Designing a nanobody against a bacterial DUF2442 protein

An aspartate sits in a loop of the target, a bacterial DUF2442 domain-containing protein, offering a negative charge and backbone hydrogen bonds beside several aromatic rings. What should a nanobody put against it?

Target sequence: MIYVTKVQVVGPNSLLLTYNDGLVKPVNLRRMLWGEIFEHLRDLDYFAQVQLNEWTVYWPNGADFAPEFLYQMEPEPSPLVKA

Starting nanobody: EVQLVESGGRLVRTGGSLRLSCAASGFTSIIKTVGWFRQAPGKEREVVAAIMTVDGGTTHASFVKGRFTISRDNAKNTVYLQMNSLKPEDTAVYYCAAARYHYPISPEFMDYWGQGTQVTVSS

This is the structural model for those sequences.
């Protein structure tokens, strides 16, 4: 069973997530923010209010993501290593 | 445990209409999203529409383009799919599914499934 143990905002719609198996992975959620419940997350100040419960990240309006989905997401690409 | 039972699937002609029902029972308080999915022969199961239990917000797949509408009757724990302007390519088994999270709405992340109801649209 996979769940999120730590969350850090690391960019516009980007989170650095730590999982119970020790994986640490940056994810970008911008393309996942569709539907009325997720509209507030496009506001960077609101996005930064992300919280963690026993299983996953959520926002004050209740928006959340399945922890296994976040685990399976491709990592957000690193900043440019060369020009 | 959550149980989902679909009903309403049948044979209809092109251009016709049909309403599917999904009755939910059991420990339904944990459900945040209910969705309709479909699977045509030889194709993968795909999302058609979904509704959030908290605020009633809905999403619809682009391929239905206003022809289908998801709705919910909270008092009856029942979710509906109104299907209008049906086309032969809408022929599929339609499934009701429920999830404990708001995102994603895709087959691999739904927690509970109905048995499906067949919709067949003839030329």
């Amino acid at each position: 069973m996979i769940y999120v143990t730590k969350v850090q905002v690391v960019g516009p719609n980007s989170l650095l997530l730590t999982y119970n198996d020790g994986l640490v992975k940056p994810v970008n959620l911008r393309r996942m923010l569709w539907g009325e419940i997720f509209e507030h997350l496009r506001d960077l100040d609101y996005f930064a209010q992300v919280q963690l419960n026993e299983w996953t990240v959520y926002w004050p309006n209740g928006a959340d993501f399945a922890p296994e989905f976040l685990y399976q997401m491709e990592p957000e690409p690193s900043p440019l290593v060369k020009a | 445990e959550v149980q989902l039972v679909e009903s309403g699937g049948r044979l209809v002609r092109t251009g016709g209409s049909l309403r599917l029902s999904c009755a939910a029972s059991g420990f339904t308080s944990i459900i945040k999203t209910v969705g309709w999915f479909r699977q045509a022969p030889g194709k993968e199961r795909e999302v058609v529409a979904a509704i959030m239990t908290v605020d009633g917000g809905t999403t619809h797949a682009s391929f239905v383009k206003g022809r289908f509408t998801i709705s919910r009757d909270n008092a009856k724990n029942t979710v509906y799919l109104q299907m209008n302007s049906l086309k032969p390519e809408d022929t599929a088994v339609y499934y009701c599914a429920a999830a404990r999270y708001h995102y994603p709405i895709s087959p691999e992340f739904m927690d509970y499934w109905g048995q499906g109801t067949q919709v067949t649209v003839s030329s």

That aspartate is Asp64; numbering runs sequentially along each chain, without an antibody scheme. Every structure here, like every gain, loss or tie, is a computed estimate rather than a measurement. Each candidate is made from the current lead, initially the starting nanobody, and compared with it.

1. Problem: In the binder's CDR3, Tyr101 lies against target Thr56 and Asp64 through Pro67, while Phe109 meets target Glu68, Phe69 and Gln72. What do Y101F and F109V do? Solution: The calculation strongly disfavors the pair and yields no reliable complex. Valine may be too short to replace the ring, but neither mutation is isolated.

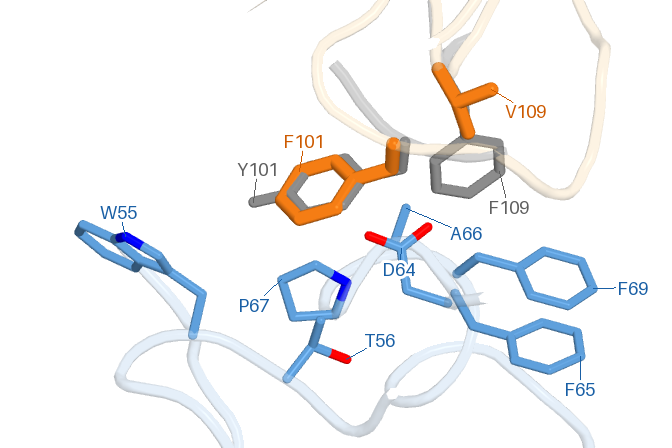
Y101F and F109V near target Asp64, Phe65 and Phe69, with old side chains gray, new ones orange and target residues blue. In every panel, a dashed line is a polar contact in that particular model; only those that persist from model to model count as bonds in the text.

2. Problem: Binder Asp55, in CDR2, sits near the like-charged target Glu36. Tyr103, in CDR3, touches target Met32, Trp34, Phe38, Phe65 and Phe69. Do D55N and Y103E help? Solution: This candidate ranks far lower and cannot be placed with confidence. A carboxylate among hydrophobic residues probably outweighs any relief from repulsion.

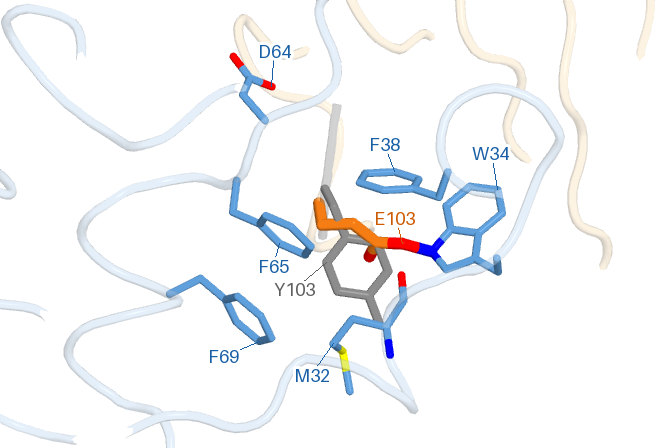
Y103E among target Met32, Trp34, Phe38, Phe65 and Phe69.

3. Problem: Binder His102 rests on target Ile37 and Phe38 and hydrogen-bonds to Gly62 and Asp64. What follows from H102T? Solution: It is predicted to boost binding and gives the new lead. Threonine gives up the ring's contacts but keeps both bonds to target Asp64 and adds one to its backbone, while binder Lys32 gains contact with target Gly62 and Asp64. A short hydroxyl side chain seems to suit this loop.

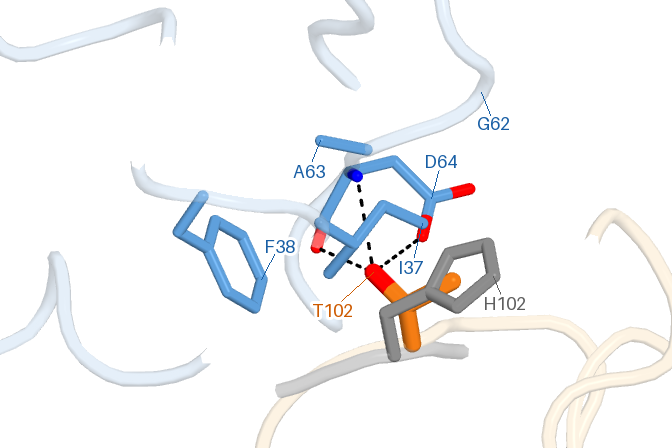
H102T beside target Ile37, Phe38, Gly62 and Asp64.

4. Problem: Binder Val54, in CDR2, only grazes target Ile37 and Asn61. Does V54I matter? Solution: The mutation is predicted to be tolerated, ranking about level, and is not kept. Isoleucine reaches target Gly62, apparently a contact of little value.

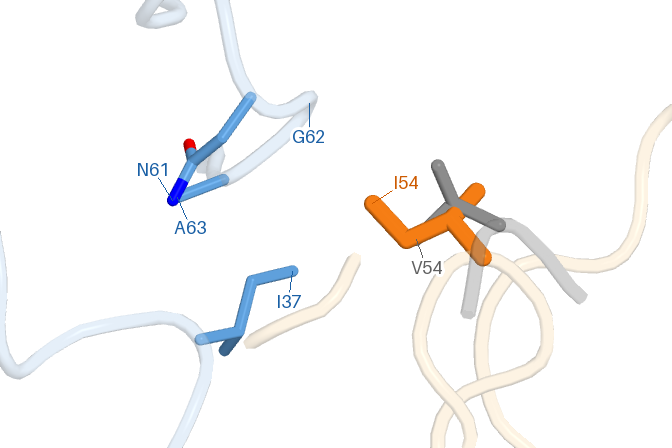
V54I near target Ile37, Asn61 and Gly62.

5. Problem: Binder Tyr103 faces the target's phenylalanines, and Phe109 leans on target Glu68 and Phe69. How do Y103K and F109P fare? Solution: A much weaker binder is expected, with no dependable docking. A buried charge and the loss of two rings are plausible causes.

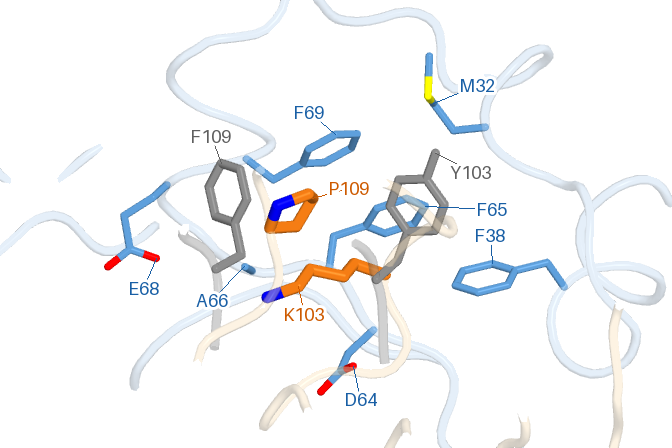
Y103K and F109P with target Phe38, Phe65, Glu68 and Phe69.

6. Problem: D55A removes the binder's charge near target Glu36, and F109I replaces its ring on target Glu68 and Phe69. What is the balance? Solution: Together they are predicted to diminish binding. Ala55 touches target Ile37, but Ile109 shifts to target Ala66, and binder Lys32 loses its added contacts. Leaving the target helix may be the main cost.

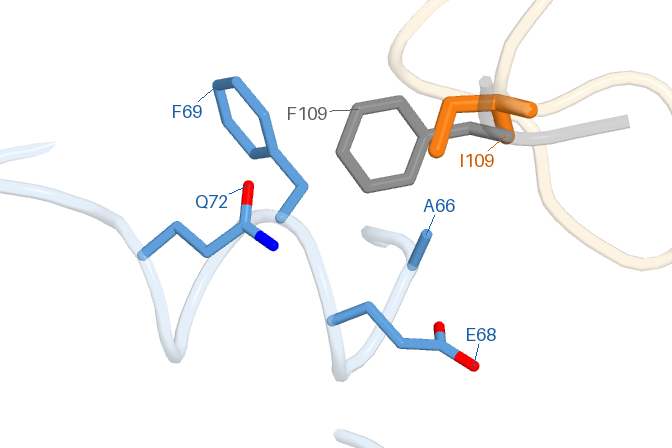
F109I near target Ala66, Glu68, Phe69 and Gln72.

7. Problem: Binder Tyr101 covers the target's Asp64 loop, while Tyr103 meets target Met32 and the phenylalanines. What about Y101F with Y103V? Solution: The candidate ranks far lower. Phe101 keeps the tyrosine's contacts; Val103 retains backbone bonds to target Asp64 and Ala66 but loses Met32 and Phe69. With other contacts appearing elsewhere, these changes do not clearly explain the drop.

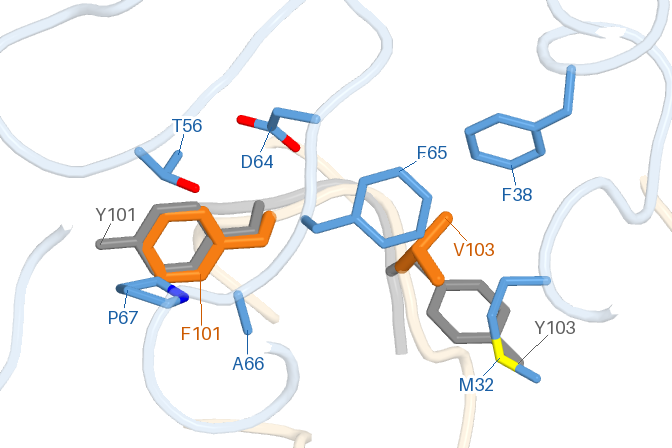
Y101F and Y103V with target Met32, Phe38, Asp64 and Phe65.

8. Problem: Binder Tyr101 spans target Thr56 and Asp64 through Pro67. How does Y101K, a positive charge near that aspartate, perform? Solution: It is predicted to be severely damaging. Lysine forms no salt bridge and loses target Pro67, while binder Tyr103 slips off target Phe69. This surface appears to prefer a flat ring.

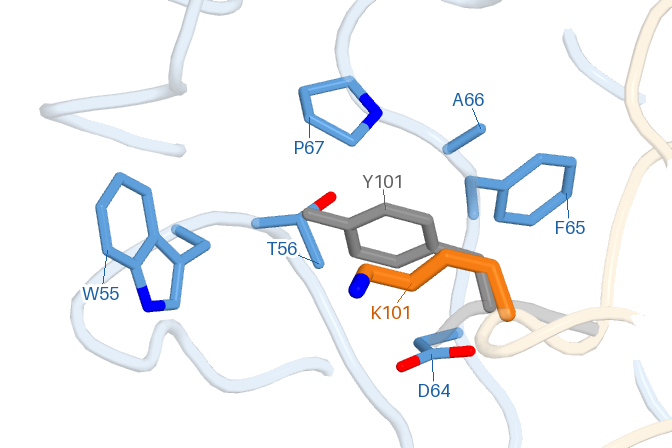
Y101K beside target Thr56, Asp64 and Pro67.

9. Problem: Binder Lys32, in CDR1, forms a salt bridge with target Asp64, and Phe109 contacts target Glu68 and Phe69. What happens with K32S and F109K? Solution: The pair is heavily disfavored by the calculation, and no trustworthy arrangement emerges. Serine cannot supply the salt bridge, though either mutation could be responsible.

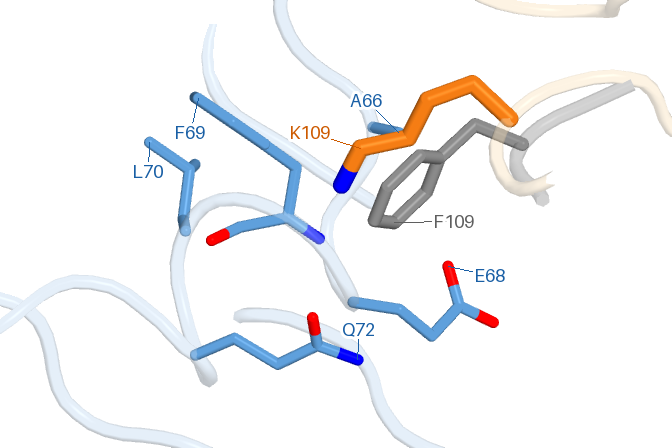
F109K, laid onto the earlier design's pose, near target Glu68, Phe69 and Gln72.

10. Problem: What does F109K do alone, replacing the binder's ring on target Glu68 and Phe69? Solution: It is predicted to diminish binding sharply. Lysine merely brushes target Gln72 without pairing with Glu68, and binder Lys32 loses contacts. Packing seems to matter more here than opposite charge.

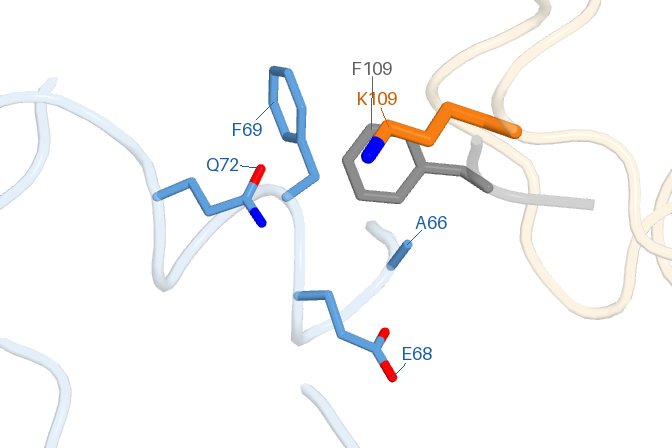
F109K beside target Ala66, Glu68, Phe69 and Gln72.

11. Problem: Binder Thr102 hydrogen-bonds to target Asp64, and Phe109 sits on target Glu68 and Phe69. How do T102S and F109L compare? Solution: This candidate is expected to be a far weaker binder. Serine preserves the hydrogen bonds and adds packing, whereas leucine only skims target Ala66, Glu68 and Phe69. The lost ring is the likelier cause.

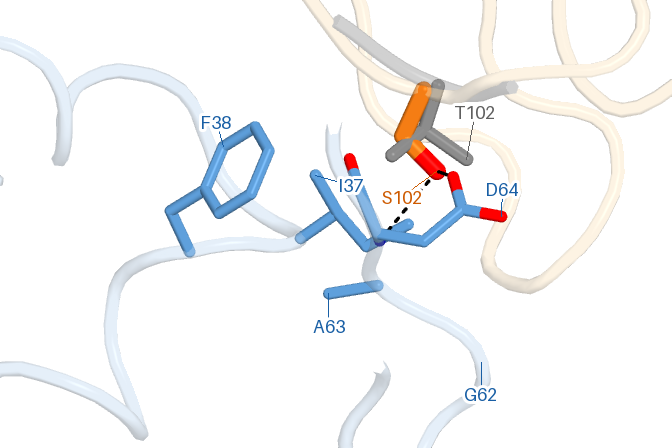
T102S with target Phe38, Ala63 and Asp64.

12. Problem: Binder Tyr101 still lies along the target's Asp64 loop, and Tyr103 against target Met32 and the phenylalanines. What of Y101F with Y103A? Solution: The calculation favors this pair, and both mutations enter the current lead. Phe101 keeps its contacts, and Ala103 touches target Phe38 and Phe65 with its backbone bonds intact. Binder Val47, Met52 and Thr58 gain contact with target Trp34, Ile37 and Glu36, respectively. Only position 103 differs from candidate 7, so alanine far outranks valine, perhaps because branching next to the backbone fits poorly here.

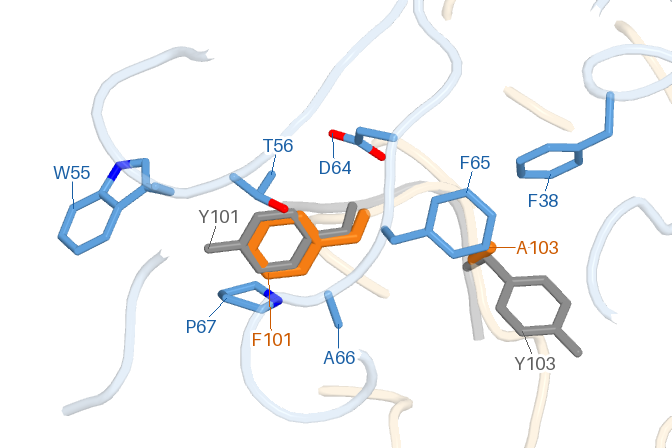
Y101F and Y103A near target Phe38, Thr56, Asp64 and Phe65.

13. Problem: Binder Thr59, in CDR2, touches target Trp34 and Gly35, hydrogen-bonding to the former, while Phe109 meets target Glu68 and Phe69. Where do T59Y and F109I rank? Solution: They rank lower. Tyr59 keeps the packing without the hydrogen bond, Ile109 trades target Glu68 for Ala66, and binder Val47 leaves target Trp34. Either mutation may contribute.

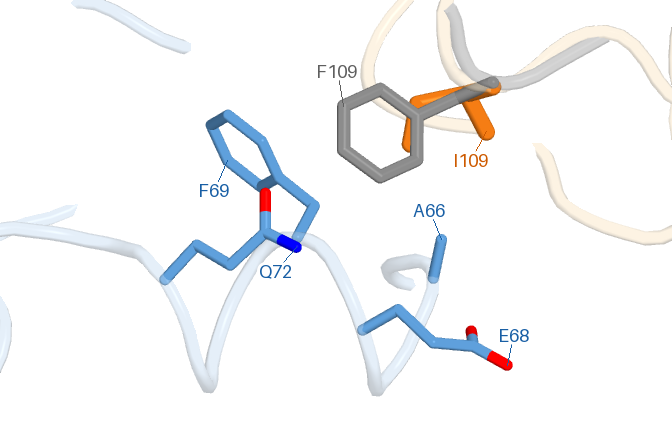
F109I with target Ala66, Glu68 and Phe69.

14. Problem: Binder Thr102 bonds to target Asp64, and Pro104 rests against target Phe69. What do T102I and P104L bring? Solution: They are predicted to be very damaging, leaving the binding geometry unresolved. Isoleucine lacks the hydroxyl, and replacing proline may loosen CDR3.

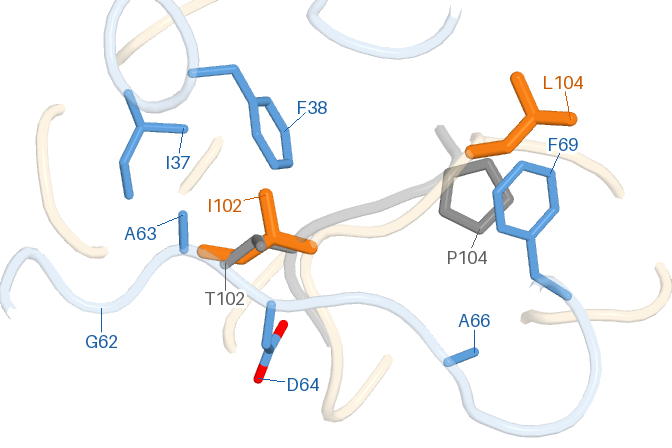
T102I and P104L near target Phe38, Asp64 and Phe69.

15. Problem: Binder Ala103 touches target Phe38 and Phe65, and Pro104 touches target Phe69. Do the longer side chains of A103R and P104M suit them? Solution: The candidate ranks far below the current lead, without a credible complex. As with glutamate and lysine, charge at 103 is suspect, although each comes with a second mutation.

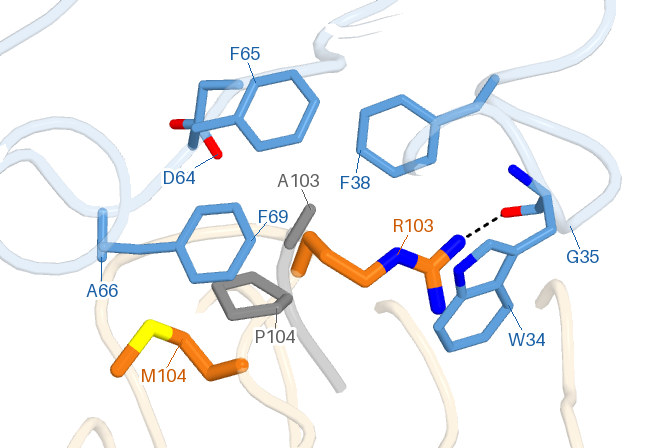
A103R and P104M among target Trp34, Phe38, Phe65 and Phe69.

16. Problem: Binder Gly57, in CDR2, hardly reaches target Glu36, while Ala103 contacts target Phe38 and Phe65. What results from G57S and A103G? Solution: The pair is predicted to be advantageous and is carried forward. Ser57 settles against target Glu36 and Ile37. Gly103 loses the methyl group's packing yet keeps its backbone bonds to target Asp64 and Ala66. The gain could reflect the new CDR2 contact, easier backbone pairing, or both.

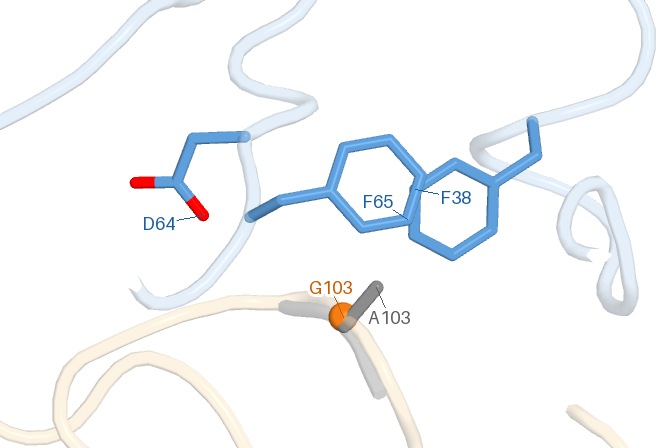
A103G beside target Phe38, Asp64 and Phe65.

Candidate 16 is the best overall. It carries G57S, Y101F, H102T and Y103G relative to the start and is expected to be a much stronger binder, with a confidently modelled interface.

Final nanobody: EVQLVESGGRLVRTGGSLRLSCAASGFTSIIKTVGWFRQAPGKEREVVAAIMTVDGSTTHASFVKGRFTISRDNAKNTVYLQMNSLKPEDTAVYYCAAARFTGPISPEFMDYWGQGTQVTVSS

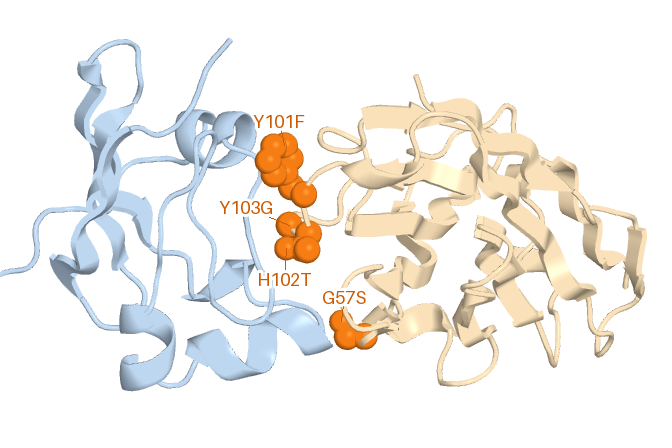
The whole final complex, with the target pale blue, the binder pale orange and side chains that differ from the start as orange spheres.

What, then, does this target want? The predictions favor surrounding target Asp64 with a salt bridge from binder Lys32, hydrogen bonds from Thr102, and backbone pairing from position 103 that extends to target Ala66. Glycine or alanine occupies 103 in the highest-ranked candidates. Aromatic rings are favored at binder 101, over the target loop, and at 109, which joins Pro104 against target Phe69. Binder residues 57 to 59 extend the modelled interface along target Trp34 through Ile37, using serine and threonine.

The predictions argue against valine at binder 103 and against lysine at 101 or 109, despite the acidic target residues nearby. On the less direct evidence of paired mutations, they also discourage charge at 103, aliphatic replacements for Phe109, and giving up Lys32, Thr102 or Pro104.